# Mutating an antibody Fv against a thioesterase-like protein

The target was a fluoroacetyl-CoA-specific thioesterase-like domain-containing protein from Thalassolituus.

Target sequence (residues cited without a prefix): MQIGDRYELEVDITAAYTAQGLCTTIEERFPEVLATAKMIALMELAASRLMTPLLAAGELSVGVHVNVTHIAPTPVGASVKVSAEYLGKPADFYEFEVRLEDAAGIAGAGTHGRAIVAEERLLQGAERRR

Starting Fv (heavy chain H: and light chain L:, each numbered sequentially): VH: DVQLQESGPSLVKPSQTLSLTCSVTGDSITRFYLSWIRKFPGNRLEYMGYVSIRGRTNYNPSLKSRISITRDTSKNQYYLDLNSVTTEDTATYYCANSDLDYWGQGTLVTVSA VL: DIVLTQSPATLSVTPGNSVSLSCRASQSIFDFLHWYQQKSHESPRLLIKFARRLASGIPSRFSGSGSGTDFTLSINSVETEDFGMYFCQQVLYAVKTFGGGTKLEIK

This is the structural model for those sequences.
Amino acid sequence: MQIGDRYELEVDITAAYTAQGLCTTIEERFPEVLATAKMIALMELAASRLMTPLLAAGELSVGVHVNVTHIAPTPVGASVKVSAEYLGKPADFYEFEVRLEDAAGIAGAGTHGRAIVAEERLLQGAERRR
Amino acid sequence: DVQLQESGPSLVKPSQTLSLTCSVTGDSITRFYLSWIRKFPGNRLEYMGYVSIRGRTNYNPSLKSRISITRDTSKNQYYLDLNSVTTEDTATYYCANSDLDYWGQGTLVTVSA
Amino acid sequence: DIVLTQSPATLSVTPGNSVSLSCRASQSIFDFLHWYQQKSHESPRLLIKFARRLASGIPSRFSGSGSGTDFTLSINSVETEDFGMYFCQQVLYAVKTFGGGTKLEIK
């Protein structure tokens, strides 16, 4: 993976991408727009897929940090491009520029950091927190 | 290692349809968005529109009634059709990737009687 | 629509001197602005992404600054290979728009 390498995906925004899953009663109202948390999940997916060729057997990538701004609301029914661009590894983490764009333009952008971990070691660490 | 190359006629008569091909090598066109851009005499650049990974289009409103961007994934090619051309459509036409950081060489199309 | 106004239209410079090129947007585009170079008989070449980030393979004598509506491309110690056209481009909206260009020419 070289600096400037990119991964892009196209996603249709359905009701599954709203904040609907946070509803605790039928009186709660959430807008029929892409939720910030779902935008972030899509951005992580793009970065994760870009990293796939780096992974050895038994390894995964995990998110470490996210610094993004959600600039505009994308409605349910819209199509979006989600992309990640590799910026380099200035320290312990792989750094990415991440974006989400709808038919009107950029709706979210920022940076995201990921690390490579051994799955077995990660799960052992998680178990110790029980 | 993606390469883009425009091809098509260099001369088109007024009222005809301008038709261009962008041939892509080094990657599949199913993996990224493709744009068309043109440069007029006098160095003015105009973004014409794009076709998405799934084949959806988004056009510059100034061209919307005349423009069509299509693709053939089996040939790894994109196409531009511009209907009802006039001498004002004389320009160098470029295809480019999603972020416009990778451009074809461009092809000059002259619209003249 | 976003109009980008570049100034000056032409800039004459002796190699070795430094220059600044201006791009002004008709409304705020945050830092969603790119800069391109285009030499005669070549395709546009991306120089700067997002107002300030140097594109891959571009010499460090190029730099970008600004945000909102006012942006600057700076070239420290111009080299003979730098002469040509320079364009700014807004990337906030899906229908991209470009500035009218600045021609950098030898004095």

All structures and outcomes here came from computational prediction and scoring of the interface, and none was confirmed by experiment.

## H:R31Q+L:F32I

H:R31Q+L:F32I scored far below the starting design, which remained the template, the design on which each new candidate was built. L:F32 had rested against the target's hydrophobic I71, I106 and A109, whereas H:R31 had only grazed E8. The candidate could not be placed reliably on the target, so its contacts were unknown. Isoleucine may have covered the nonpolar patch less well than a broad aromatic ring, although neither mutation was tested alone.

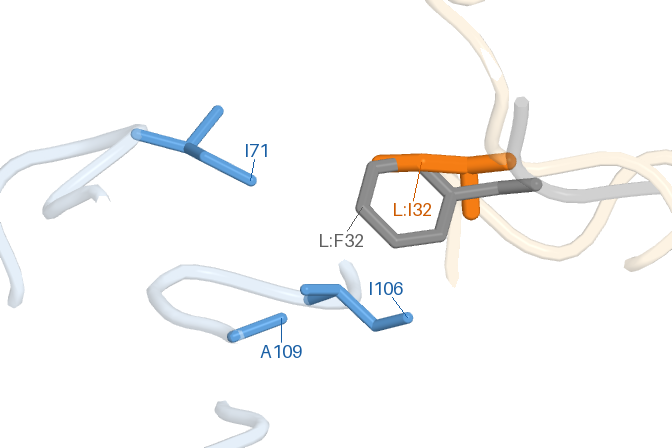
L:F32I beside I71, I106 and A109, with the old side chain in gray, the new one in orange and target residues in blue. Only one of the repeated predictions is pictured each time, with dashes for its possible hydrogen bonds; the text goes by what most predictions agree on, which may be fewer bonds.

## H:S52N+H:R54N+L:L92N+L:Y93D

The candidate H:S52N+H:R54N+L:L92N+L:Y93D was a much poorer predicted binder and was discarded. In the template, H:S52 and H:R54 hydrogen-bonded to E10, and H:R54 formed a salt bridge with D12. L:L92 shared a backbone hydrogen bond with I106, while L:Y93 lay at the margin. No dependable complex emerged. Removing a positive charge beside acidic E10 and D12 was one plausible cause.

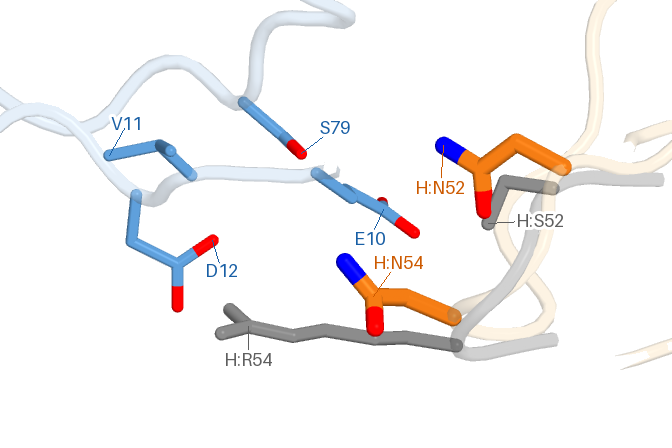
H:R54N and H:S52N, overlaid on the template's pose, near target E10, V11, D12 and S79.

## H:D101S+L:R53H

H:D101S+L:R53H was predicted to be strongly deleterious, and the template was kept. H:D101 had paired with R6, and L:R53 had bridged to E85 and E97 while lying against L87. The candidate's binding mode was uncertain. Histidine is shorter than arginine and mostly uncharged at neutral pH, so it probably suited those glutamates poorly, though its effect could not be separated from that of H:D101S.

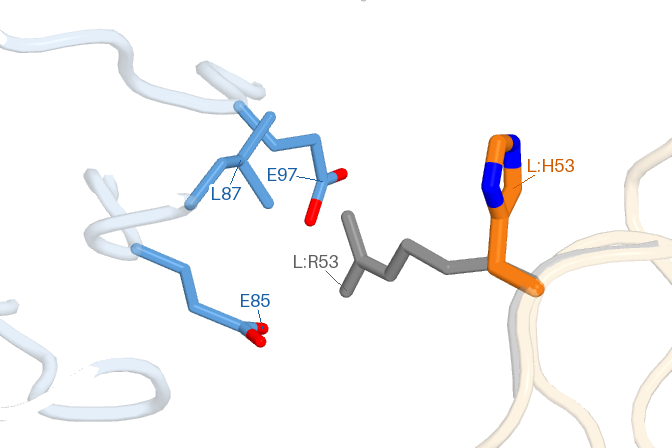
L:R53H, superimposed on the template's pose, with target E85, L87 and E97.

## H:I53V+H:S98I

With H:I53V+H:S98I, the Fv was far inferior by the score, so neither mutation was retained. H:I53 had nestled against E8 and L9, with its backbone bonded to E10, and H:S98 had hydrogen-bonded to E8. The prediction gave no trustworthy arrangement for the mutant. Valine offers less packing surface, and isoleucine lacks serine's hydroxyl, so either change might have loosened the fit along this target strand.

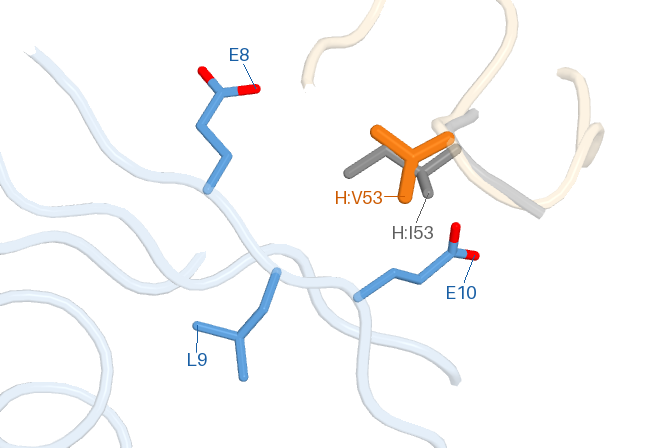
H:I53V next to target E8, L9 and E10.

## H:F32I+L:R53Y

H:F32I+L:R53Y scored far below the template and was dropped. H:F32 had made only glancing contact with E8, whereas L:R53 had supplied the salt bridges to E85 and E97. New contacts could not be assigned with confidence. Tyrosine could in principle lie against L87, but it carries no positive charge, and this second replacement of L:R53 again suggested that the acidic pair favored a cation.

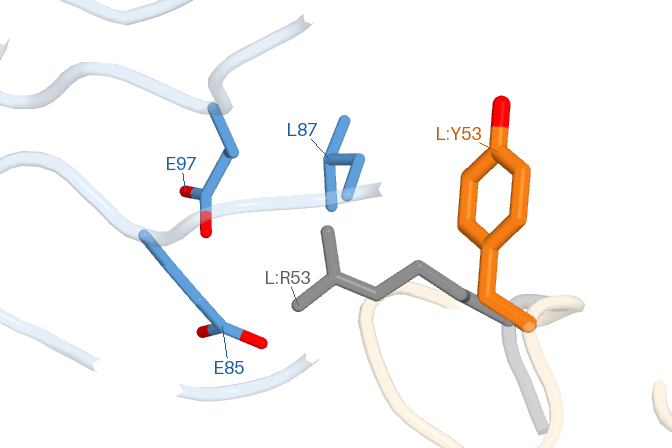
L:R53Y, laid over the template's pose, among target E85, L87 and E97.

## H:S52R+L:F50W

Combining H:S52R+L:F50W gave a much poorer predicted binder, leaving the template in place. The small H:S52 had hydrogen-bonded to E10, and the ring of L:F50 had lain across E97 and R99. Both mutations enlarged residues already in contact with the target. Crowding could therefore have outweighed any attraction between the new arginine and E10, but there was no reliable complex in which to check this.

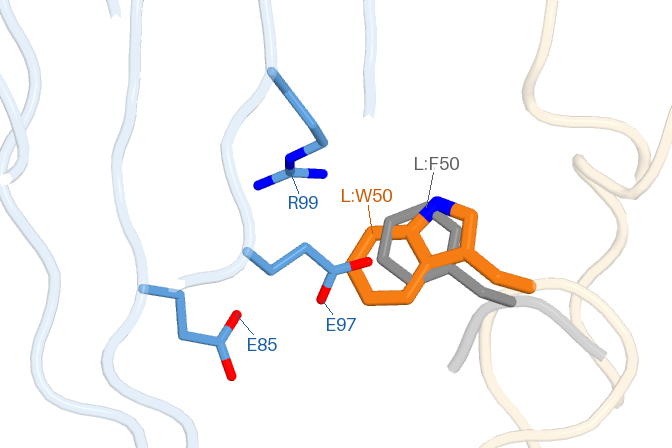
L:F50W with target E85, E97 and R99.

## H:R56L+L:V91R

The pair H:R56L+L:V91R was predicted to be highly deleterious and was not adopted. H:R56 had formed a salt bridge with D12 and a hydrogen bond with S79, neither of which a leucine side chain can make. L:V91 had just brushed I106. The candidate's position on the target was unresolved. Both the loss of polar contacts and the arrival of a bulky charge near hydrophobic I106 were reasonable explanations.

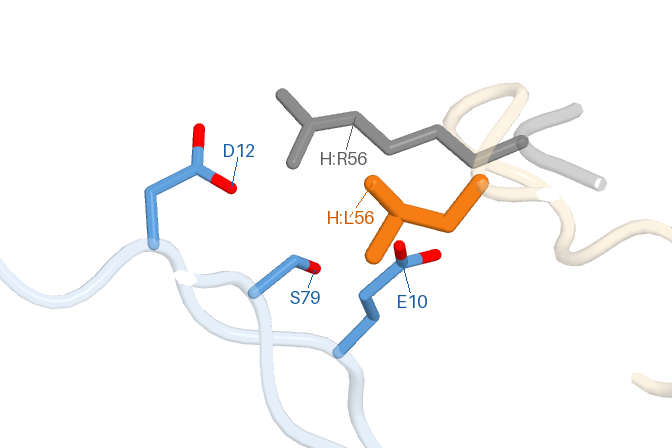
H:R56L, overlaid on the template's pose, near target E10, D12 and S79.

## L:R52N+L:Y93D

L:R52N+L:Y93D was inferior by the score, and the starting design stayed as the template. Neither arginine nor asparagine at L:52 engaged the target consistently, and L:D93 skimmed A104 and G105 as the tyrosine had. Elsewhere, L:K49 no longer sat close to the like-charged R99, which would ordinarily be favorable. The contacts thus did not explain the decline.

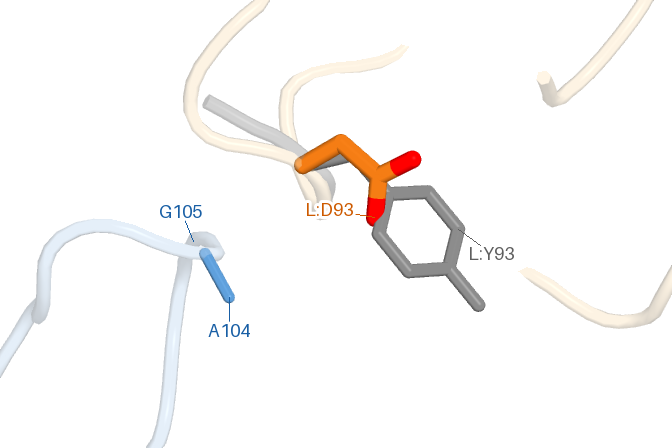
L:Y93D beside target A104 and G105.

## H:T30S+H:R54K

H:T30S+H:R54K was a better predicted binder and became the new template. H:K54 preserved the salt bridge to D12, the packing against E10 and the hydrogen bond from its own backbone to E10, but lacked arginine's additional bond to the E10 backbone. H:30 had no persistent contact before or after. Lysine evidently supplied the charge that this acidic site favored, yet the contacts revealed neither why the score rose nor which mutation was responsible.

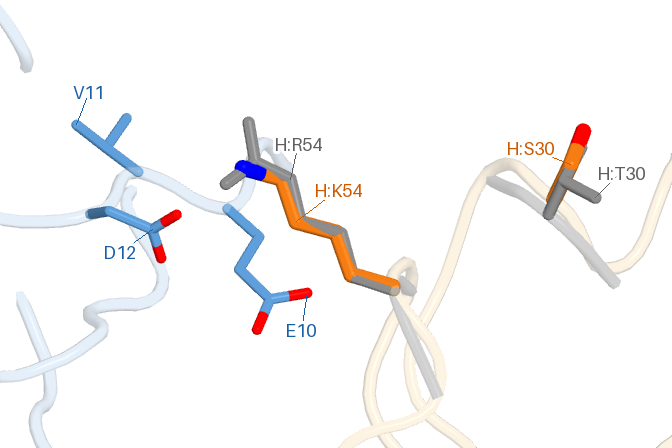
H:R54K and H:T30S with target E10, V11 and D12.

## H:N58W+L:R53S

The candidate H:N58W+L:R53S scored below the new template and was set aside. H:W58 kept the hydrogen bond that asparagine had made to the A103 backbone. L:S53, however, lost arginine's salt bridges to E85 and E97 and its contact with L87. Elsewhere, the template's bridge from H:R56 to E10 disappeared, L:K96 gained one to E101, and L:K49 was no longer near R99. The losses at L:53 seemed the likeliest cause, in keeping with the histidine and tyrosine candidates.

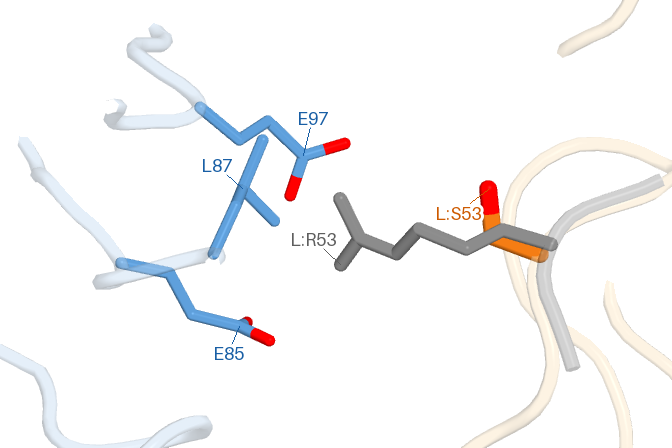
L:R53S near target E85, L87 and E97.

## H:S28D+H:F32R+L:Y93E+L:V95I

Together, H:S28D+H:F32R+L:Y93E+L:V95I were predicted to be beneficial, and all joined the template. H:28 and L:95 made no lasting contact in either form, H:R32 gave up phenylalanine's faint touch on E8, and L:E93 remained at the edge of A104 and G105. No new interaction accounted for the gain. Since L:Y93D had appeared in poorer candidates, negative charge at L:93 could not simply be given the credit.

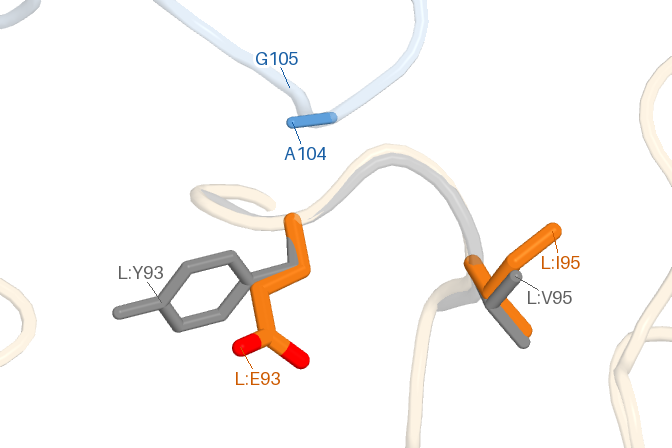
L:Y93E and L:V95I beside target A104 and G105.

## H:R31K+H:Y33F

H:R31K+H:Y33F was predicted to be neutral, so the template did not change. H:F33 retained tyrosine's contact with K81, and added packing against E10 and a backbone hydrogen bond to E8. H:K31 lightly touched E8, whereas the arginine had no regular partner in this template. The tyrosine hydroxyl appeared dispensable, and the extra contacts brought no clear advantage.

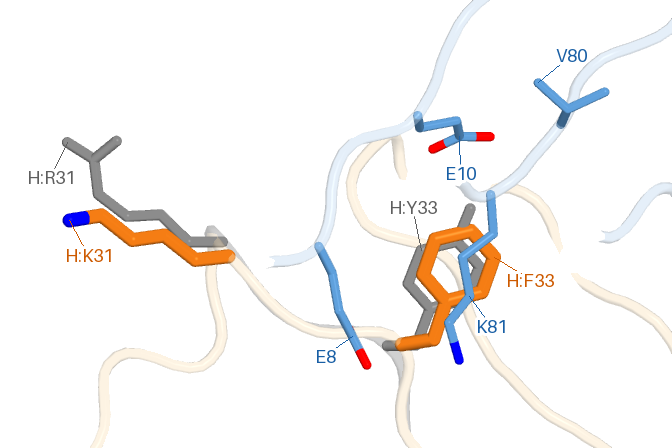
H:Y33F and H:R31K with target E8, E10, V80 and K81.

## L:R52S+L:A55V

L:R52S+L:A55V scored about level with the template and was not carried forward. Neither position held a stable contact with the target before or after mutation. Nearby L:R53 lost its packing against E97 but kept its salt bridges. The result fitted the idea that these peripheral changes were tolerated while the neighboring charge pairs survived.

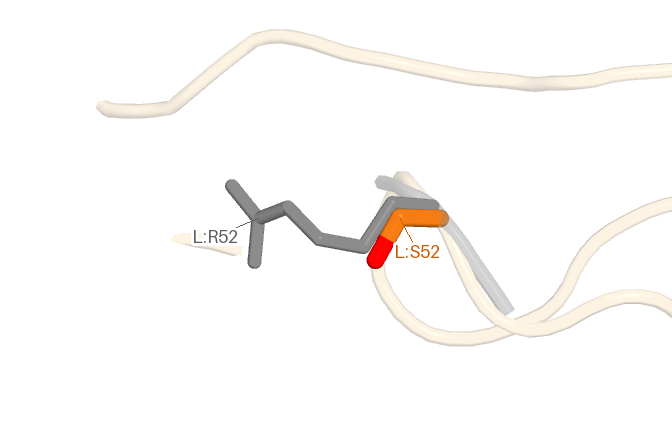
L:R52S, with no target residue near enough to be drawn.

## H:Y33K+H:R56K+H:D99H+L:F50W

The set H:Y33K+H:R56K+H:D99H+L:F50W produced a far poorer predicted binder and was rejected. In the template, H:Y33 leaned on K81, H:R56 engaged E10, D12 and S79, H:D99 bridged to R6 and R99, and L:F50 covered E97 and R99. The mutant had no credible placement. Putting lysine beside K81 and removing the acid beside R6 may have spoiled the charge match. Tryptophan at L:50 again accompanied a large drop, but no single cause was isolated.

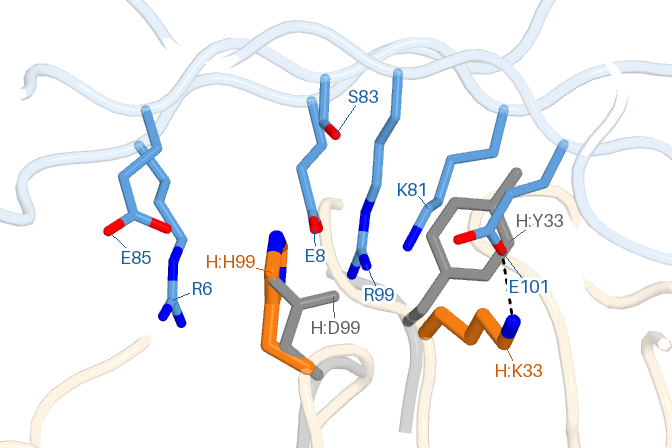
H:D99H and H:Y33K among target residues including R6, E8, K81, E85 and R99.

## H:S52G+H:K54L+H:D99G+H:D101E

H:S52G+H:K54L+H:D99G+H:D101E was greatly inferior by the score, and the template stood. H:G52 lost the hydrogen bond to E10. H:L54 kept its backbone bond and packing with E10 but had no bridge to D12. H:G99 gave up the bridges to R6 and R99, and H:E101 only grazed R6, with which aspartate had paired. L:R53 also lost its packing against E97. Stripping polar contacts from both heavy-chain loops probably outweighed the relief of like-charge contacts at H:99 and L:49.

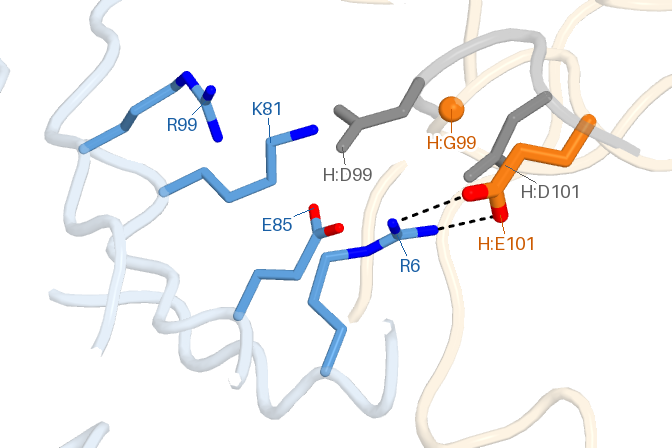
H:D99G and H:D101E with target R6, K81, E85 and R99.

## H:Y33F+H:D101V+L:F50V+L:L92W

For H:Y33F+H:D101V+L:F50V+L:L92W, the predicted effect was neutral, and the template was retained. H:V101 lost the bridge to R6, L:V50 scarcely reached E97 and R99, and H:D99 no longer paired with R99. In exchange, L:W92 settled against I71 and I106 while keeping the backbone bond to I106, and H:F33 again added contacts with E8 and E10. Like-charge contacts at H:D99 and L:K49 also eased. Gains and losses may have cancelled, and the H:D101 salt bridge was dispensable, at least in this combination.

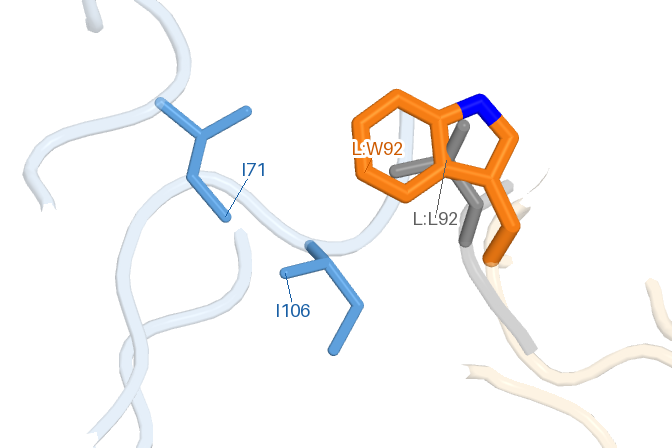
L:L92W beside target I71 and I106.

## H:R56I+L:L92H+L:E93S+L:K96Y

H:R56I+L:L92H+L:E93S+L:K96Y scored far below the template and was not kept. H:R56 had bridged to E10 and D12 and bonded to S79, and L:L92 had paired with the I106 backbone. L:E93 had made only marginal contact with A104 and G105, as had L:K96 with E101. The modelled complex was too uncertain to interpret. Losing H:R56 was a plausible contributor, as in earlier candidates, and polar histidine may also have suited the surroundings of I106 poorly.

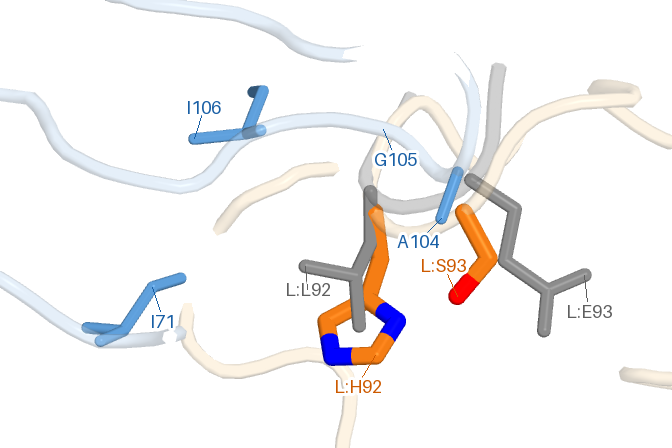
L:L92H and L:E93S, superimposed on the template's pose, with target I71, A104, G105 and I106.

## H:S28D+H:T30S+H:F32R+H:R54K+L:Y93E+L:V95I

The best design overall combined H:T30S+H:R54K with H:S28D+H:F32R+L:Y93E+L:V95I. It was a better predicted binder than the starting Fv, and its confidently modelled interface preserved most of the original contacts.

Final sequence: VH: DVQLQESGPSLVKPSQTLSLTCSVTGDDISRRYLSWIRKFPGNRLEYMGYVSIKGRTNYNPSLKSRISITRDTSKNQYYLDLNSVTTEDTATYYCANSDLDYWGQGTLVTVSA VL: DIVLTQSPATLSVTPGNSVSLSCRASQSIFDFLHWYQQKSHESPRLLIKFARRLASGIPSRFSGSGSGTDFTLSINSVETEDFGMYFCQQVLEAIKTFGGGTKLEIK

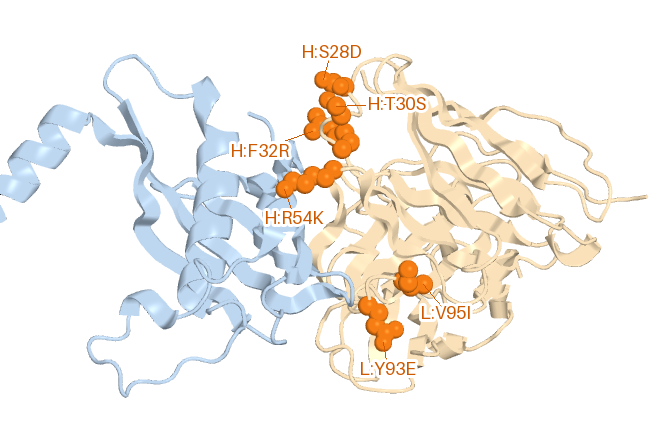
The whole final complex, with the target in pale blue, the binder in pale orange and side chains that differ from the start as orange spheres.

## What the predictions favored against this target

Because mutations always came in groups, the preferences at individual positions were inferences. Chief among them was local charge matching. The target's E10 and D12 favored a cation at H:54, lysine in the best design, and arginine at H:56. Alongside these, the small hydroxyl side chains H:S52 and H:S98 bonded to E10 and E8, while H:I53 lay against E8 and L9. E85 and E97 favored arginine at L:53, and the basic R6 and R99 were met by aspartate at H:99.

The predictions also favored an aromatic ring at H:33 against K81, and phenylalanine at L:32 over I71, I106 and A109. Leucine or tryptophan served at L:92, which joined L:A94 in backbone bonding to the target's A104–I106 segment. Valine at H:101 and L:50 was tolerated in a candidate that gained packing elsewhere.

The changes to avoid, by these predictions, were replacing H:R56 or L:R53, removing the charge at H:54 or H:99, exchanging the interface serines, trimming H:I53 or L:F32, and enlarging L:F50 to tryptophan. The favored designs kept the charged and nonpolar core, changed it only conservatively, and otherwise varied at its periphery.